# Fitting a helical minibinder to a single-stranded DNA-binding protein

The chemical problem at this site is to cover exposed aromatic and aliphatic side chains while satisfying the lysines, asparagines and backbone groups scattered among them. The target is a single-stranded DNA-binding protein from Clostridiaceae, and the binder is a 63-residue minibinder with two helices. All structures and outcomes here are computed predictions, and none comes from an assay.

Target sequence: MNKVIMVGRITKDSELIQLEGSTRSVIKFVLAVNRRFSKKNEERDADFISVVYWSNYGDKIQPYLLKGKLIGISGKITTRSYTGADGSKKYITEVEADNIQFLENKKENLVQENVM

Starting binder: SDDLYYDYRFILRIVENFRRKIEEYLEGDDEDEEYLQFLIEAFRVFSEIAIEMEAELEAEAAN

In silico complex, binder last:
């Protein structure tokens, strides 16, 4: 069983990548997930988690996955590897989303549009 | 295909998410027209995607 469940805020507008010769696209973003304990200052400790979502409708979905949006994500942890120039193996870890929930409250959504 | 079916279910959950937000808004006393329009537009967009996916699933089943 490989399952991840997270709540966090999107750190930058999501990137839409359309695959040439395919109807598939991928939406990529980084989710900031606050840690359980943080200091009392404005600077909070967070984990920055790379998320990917595969869709044939990425161009219609991407505008809802913008900087500052509060979302819930479920999916699975995946890794992919590539070989470096000298033969070393490198690993990239991502969460492949299978469910997204938009958690923004009405007032938080509007107030944060111009400030965040 | 199973991938398309799971994507369809994914989109249906988003449709339900926004439907519930609209219901919660209407049950309240809020008069934030801009927020309501955002919710309605989101609901419309994802509902249209769901309809297109349903048509794709029907086309697959016919083959």
């Amino acid at each position: 069983m490989n399952k991840v469940i997270m709540v966090g805020r999107i750190t930058k507008d999501s990137e839409l990548i359309q695959l040439e010769g395919s109807t598939r696209s991928v939406i990529k973003f980084v989710l900031a997930v606050n840690r359980r304990f943080s200091k009392k200052n404005e600077e909070r400790d967070a984990d920055f988690i790379s998320v990917v979502y595969w869709s044939n409708y990425g161009d219609k979905i991407q505008p809802y996955l913008l900087k500052g949006k509060l979302i819930g994500i479920s999916g699975k942890i995946t890794t992919r590897s590539y070989t470096g120039a000298d033969g070393s193996k490198k690993y990239i870890t991502e969460v492949e989303a299978d469910n997204i929930q938009f958690l923004e409250n009405k007032k938080e959504n509007l107030v944060q549009e111009n400030v965040m | 295909s199973d991938d398309l079916y799971y994507d369809y279910r994914f989109i249906l959950r988003i449709v339900e998410n926004f439907r519930r937000k609209i219901e919660e808004y209407l049950e309240g006393d809020d008069e934030d027209e801009e927020y309501l329009q955002f919710l309605i537009e989101a609901f419309r967009v994802f509902s249209e995607i769901a309809i297109e996916m349903e048509a794709e699933l029907e086309a697959e089943a016919a083959n």

Substitutions are always in the binder. Each mutant is compared with its parent, the best design up to that point.

## D3E

Our calculations indicate that D3E is neutral toward complex formation. Neither aspartate nor glutamate at this early position in helix 1 makes a lasting contact with the target, so the extra methylene seems to have nothing to offer. Asp3 stays.

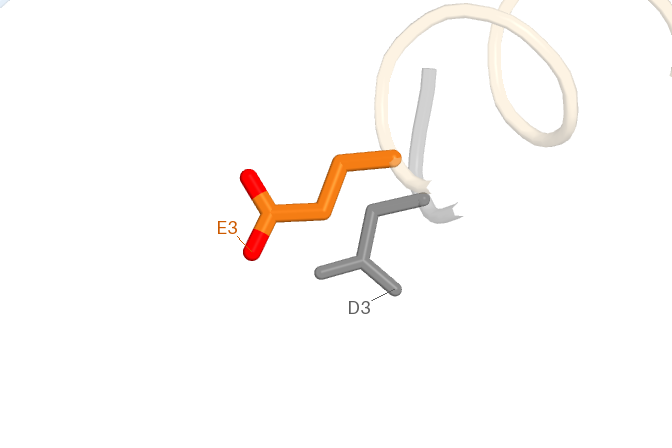
D3E, with no target residue near enough to draw; close-ups show the old side chain in gray, the new in orange and target residues in blue. Dashes in these pictures mark polar contacts in a single prediction; the text follows the consensus of the predictions, so the two can differ.

## F38Y

For F38Y, the predicted effect on binding is strongly favorable. Phe38, in helix 2, rests against target Tyr64. Tyrosine keeps that ring contact and adds a hydrogen bond to target Lys69, while binder Lys21 comes to lie against target Phe102. The likely lesson is that a hydroxyl suits a spot where an aromatic patch borders a polar group. This mutant becomes the parent.

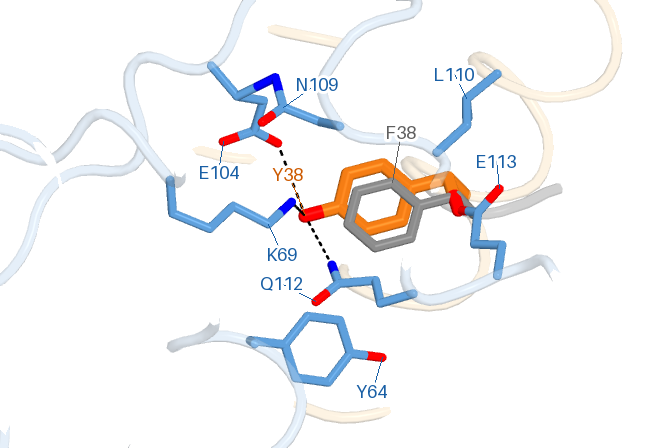
F38Y among target residues including Tyr64, Lys69 and Glu104.

## E34D

With E34D, the binder is expected to hold the target about as firmly. Neither acid at this helix 2 position engages the target consistently, and shortening the side chain preserves its charge. The parent keeps Glu34.

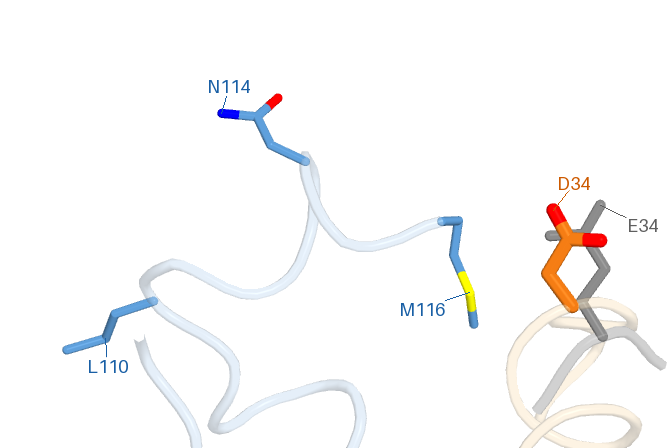
E34D with target Leu110, Asn114 and Met116.

## D7E and M53A

Together, D7E and M53A probably leave the binder binding more tightly, by prediction. In helix 1, Asp7 only grazes target Trp54, whereas the longer Glu7 hydrogen-bonds to target Tyr53, Ser55 and Asn56 and lies against Tyr57. In helix 2, binder Ala53 keeps the contact methionine had with target Tyr57 and adds a hydrogen bond to it from the backbone.

Binder Asp3 also gains a salt bridge to target Arg24, and binder Leu4 meets target Tyr57, although binder Phe10 loses target Asp98. Longer reach and reduced bulk could both help this end settle, but their shares cannot be separated here. Both are carried forward.

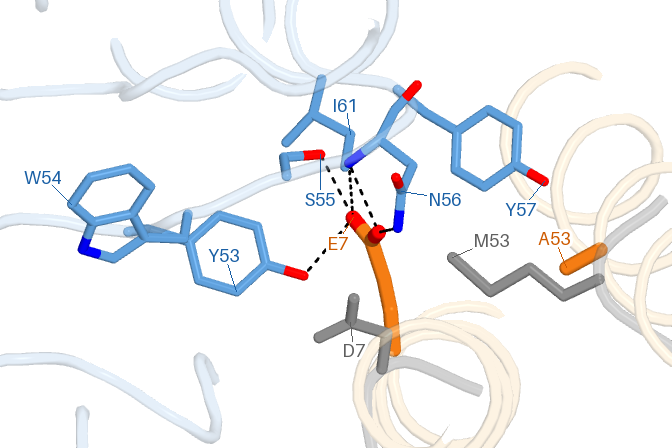
D7E and M53A beside target Tyr53 through Tyr57 and Ile61.

## D30G

The calculations show D30G making little difference to complex formation. Glycine gives up the salt bridge between Asp30, in the binder's loop, and target Lys106. An ion pair on a loop may be worth little because water competes for both charges. Asp30 stays.

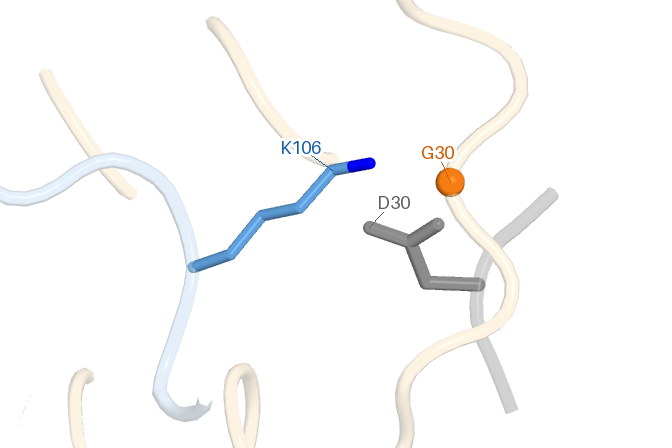
D30G with target Lys106.

## F10Y, N17I and D32W

The computed verdict on F10Y, N17I and D32W together is strongly unfavorable. In the parent's helix 1, Phe10 covers target Tyr53, Asn99 and Ile100, and Asn17 brushes target Phe102; Asp32, in the loop, has no regular partner. The mutant cannot be placed reliably on the target, so there are no new contacts to interpret and no way to single out a cause. All three are discarded.

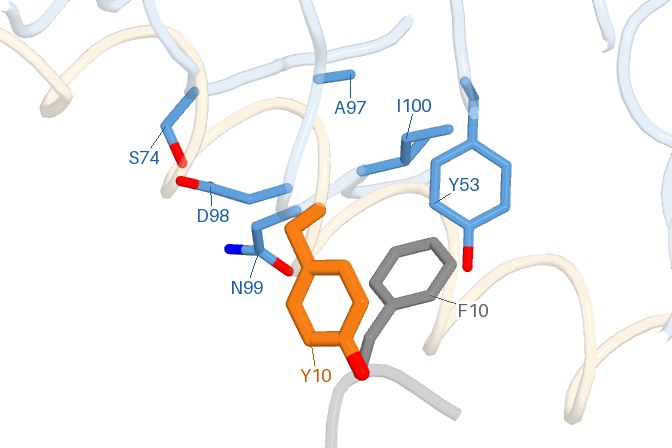
F10Y, with the mutant overlaid on the parent's pose, near target Tyr53, Asp98, Asn99 and Ile100.

## I14F, D32G and E52K

With I14F, D32G and E52K, the modelled binder holds the target far less firmly. In helix 1, Phe14 keeps isoleucine's contact with target Phe102 and adds Ile100. Loop position 32 stays unengaged. In helix 2, Glu52 lies against target Tyr57 and forms a salt bridge with target Lys60, while Lys52 loses the bridge and scarcely reaches the ring.

Binder Leu4 also leaves target Tyr57, though helix 1 gains contacts elsewhere. Putting a positive charge near target Lys60 is a plausible cost, but crowding by Phe14 or a floppier loop could contribute. The parent is retained.

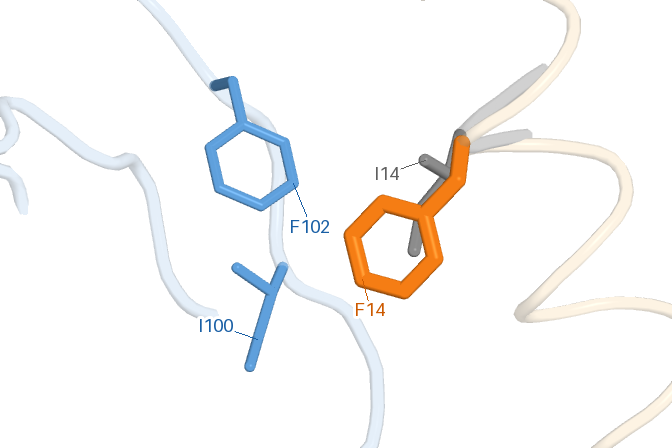
I14F against target Ile100 and Phe102.

## I49L

I49L is predicted to leave the binder binding more tightly. Ile49, in helix 2, touches target Tyr57 and Lys60, and leucine extends this to Ile61. On helix 1, binder Ile11 now meets target Tyr57, while binder Phe10 and Arg13 engage target Asp98. Leucine branches farther from the backbone and suits helices well, which may let both helices seat better. Leu49 enters the parent.

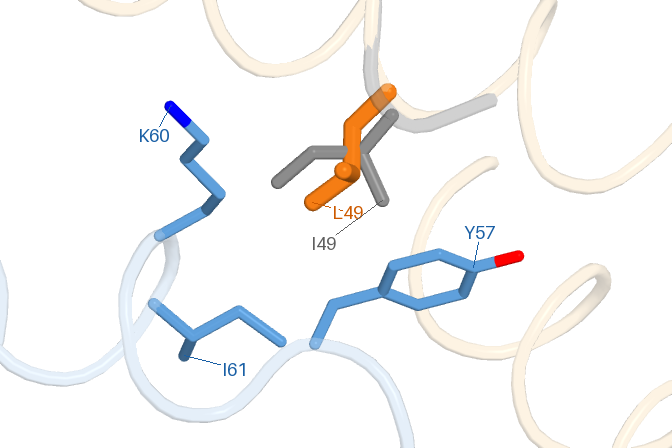
I49L with target Tyr57, Lys60 and Ile61.

## I14L, K21L and G28S

Our calculations indicate that I14L, K21L and G28S together favor complex formation. Both leucines sit in helix 1 against target Phe102, as their predecessors do, but Leu21 gives up lysine's contact with target Leu103 and its hydrogen bond to the Glu104 backbone. Loop position 28 stays clear of the target.

Binder Asn17 also closes on target Phe102, and binder Phe46 on target Ile61. A more hydrophobic surround for the Phe102 ring is a reasonable explanation, though no substitution is isolated. All three are kept.

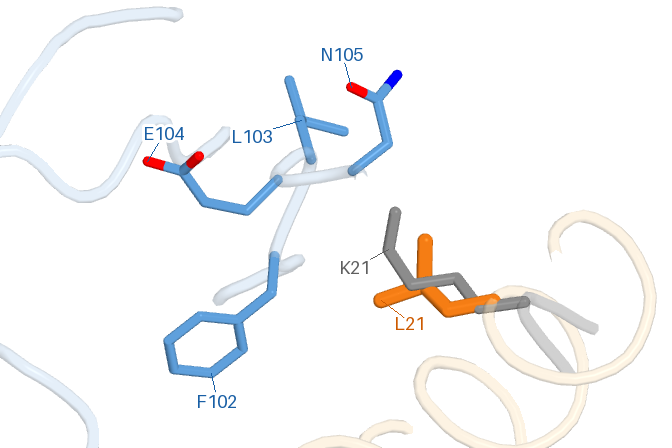
K21L beside target Phe102, Leu103, Glu104 and Asn105.

## E56I

For E56I, the predicted call is neutral. Binder Glu56, late in helix 2, lies against target Tyr57 and hydrogen-bonds to it. Isoleucine cannot make that bond and hardly reaches the ring, suggesting that this peripheral interaction contributes little. The glutamate stays.

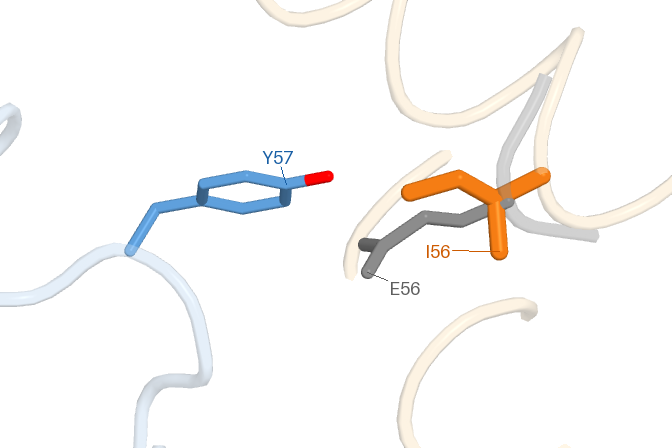
E56I with target Tyr57.

## F18L

With F18L, the binder is expected to hold the target less firmly. Both side chains reach target Phe102 from helix 1, but leucine offers a smaller, nonaromatic surface. Helix 2 gains contacts with target Tyr64 and Phe102, while binder Glu7 loses its packing against target Tyr53, and binder Phe10 and Arg13 lose target Asp98. The ring may therefore help position the whole binder. Phe18 is retained.

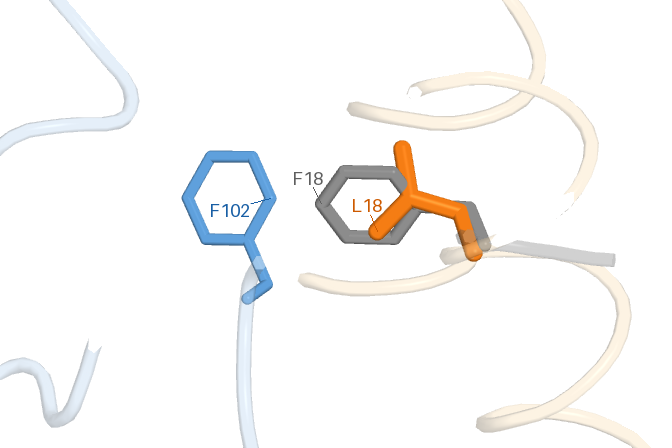
F18L against target Phe102.

## E7Q and F10K

According to the model, E7Q and F10K probably leave the binder binding less tightly. Gln7 still contacts target Ser55 and Asn56, but of glutamate's hydrogen bonds it keeps only the one to the Asn56 backbone. Lys10 retains target Tyr53 and bonds to the Trp54 backbone, abandoning phenylalanine's contacts with Asp98, Asn99 and Ile100.

Binder Asp3, Leu4 and Arg13 lose packing too. The missing acid, the new charge at a partly hydrophobic spot, or both could be responsible. Neither substitution is kept.

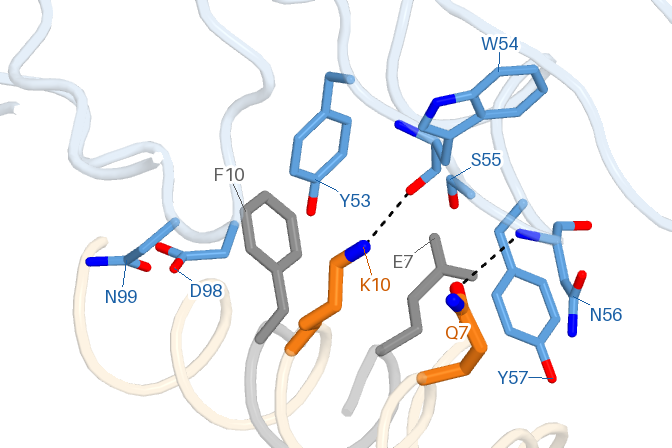
E7Q and F10K near target Tyr53 through Tyr57, Asp98 and Asn99.

## F18S, Y35E and F46M

The calculations indicate that F18S, Y35E and F46M together strongly disfavor complex formation. In the parent, Phe18 meets target Phe102, while in helix 2 Tyr35 meets target Lys106 and Phe46 meets target Ile61 and Tyr64. No trustworthy bound arrangement emerges for the mutant. Removing three rings plausibly strips too much hydrophobic surface, consistent with F18L, but individual costs are unknown. The parent stands.

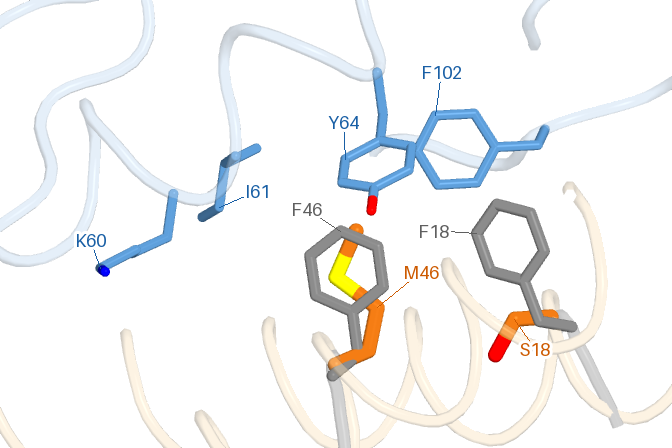
F46M and F18S with target Lys60, Ile61, Tyr64 and Phe102.

## F10L

The computed effect of F10L on binding is neutral. Leucine keeps target Tyr53 and Asn99 but loses Asp98 and Ile100, and binder Arg13 loses its hydrogen bond to the Asp98 backbone. Apparently a smaller hydrophobe suffices here, and an aromatic ring is optional. Phe10 stays.

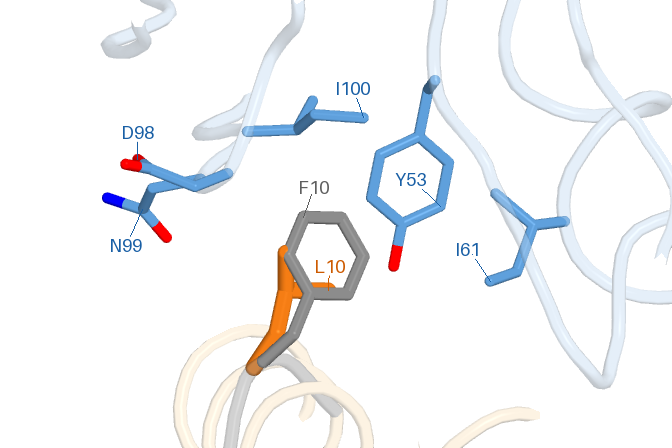
F10L among target Tyr53, Ile61, Asp98, Asn99 and Ile100.

## E7D

With E7D, the modelled binder holds the target about as firmly. Aspartate loses the hydrogen bonds to target Tyr53 and Ser55, keeps the Asn56 backbone bond and the Tyr57 contact, and gains a salt bridge to target Arg24. The new pairing may offset the losses. This reversal also cautions against crediting the earlier gain to D7E alone. Glu7 stays.

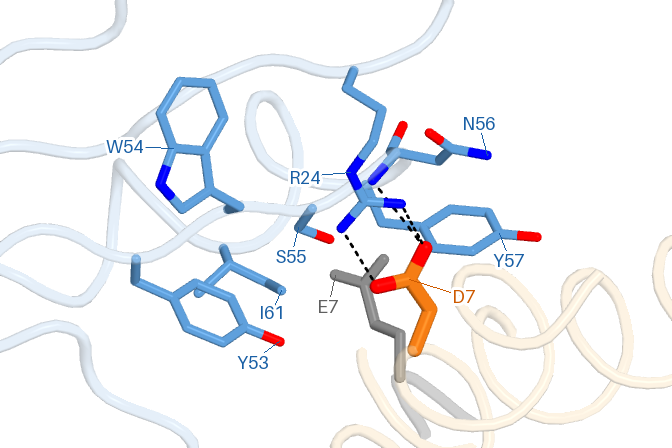
E7D with target Arg24, Tyr53 through Tyr57 and Ile61.

## V45F

V45F probably leaves predicted binding about as tight. Val45, in helix 2, only skims target Tyr64, while phenylalanine lies against both Tyr64 and Lys60. However, binder Phe46 loses target Ile61, and binder Leu4 shifts from target Tyr57 to Asn56. The added bulk seems to trade one contact for another, and Val45 is retained.

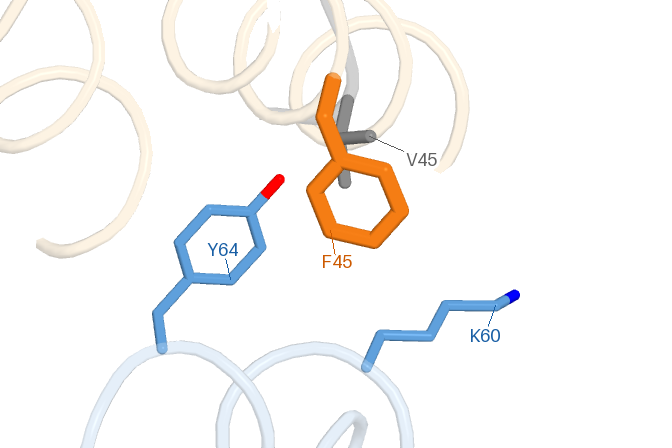
V45F with target Lys60 and Tyr64.

## What this target wants from a binder

The best design carries D7E, I14L, K21L, G28S, F38Y, I49L and M53A. It is predicted to bind far better than the starting binder, with a confidently modelled interface.

Final binder: SDDLYYEYRFILRLVENFRRLIEEYLESDDEDEEYLQYLIEAFRVFSELAIEAEAELEAEAAN

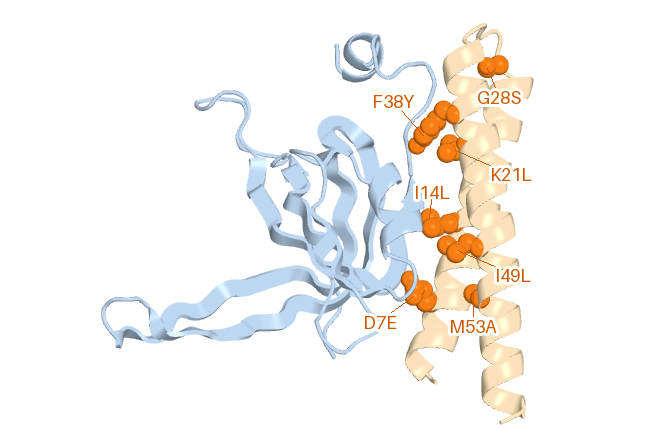
The final complex, with the target in pale blue, the binder in pale orange and side chains that differ from the start as orange spheres.

The predictions favor hydrophobic cover for three target side chains. Target Phe102 is surrounded by binder Leu14, Phe18 and Leu21, with phenylalanine preferred over leucine at 18. Target Tyr64 meets binder Tyr38, Ala42 and Phe46. Tyrosine at 38 gives the largest predicted gain from a single substitution, although its bond to target Lys69 does not persist in the final model. Target Tyr57 meets binder Leu4, Ile11, Leu49 and Ala53, with leucine preferred over isoleucine at 49.

Along the polar edge, the models favor an acid of either length at binder position 7, next to a hydrophobe, phenylalanine or leucine, at 10. In the final model, binder Arg13 and Asn17 also hydrogen-bond to the target backbone. Binder positions 3, 30, 34, 45 and 56 tolerate the substitutions tried without a predicted gain.

The clearest thing to avoid is shrinking binder Phe18 to leucine. Lysine at binder position 10 or 52 and the wholesale removal of interface rings also look risky, though that evidence comes only from combined substitutions.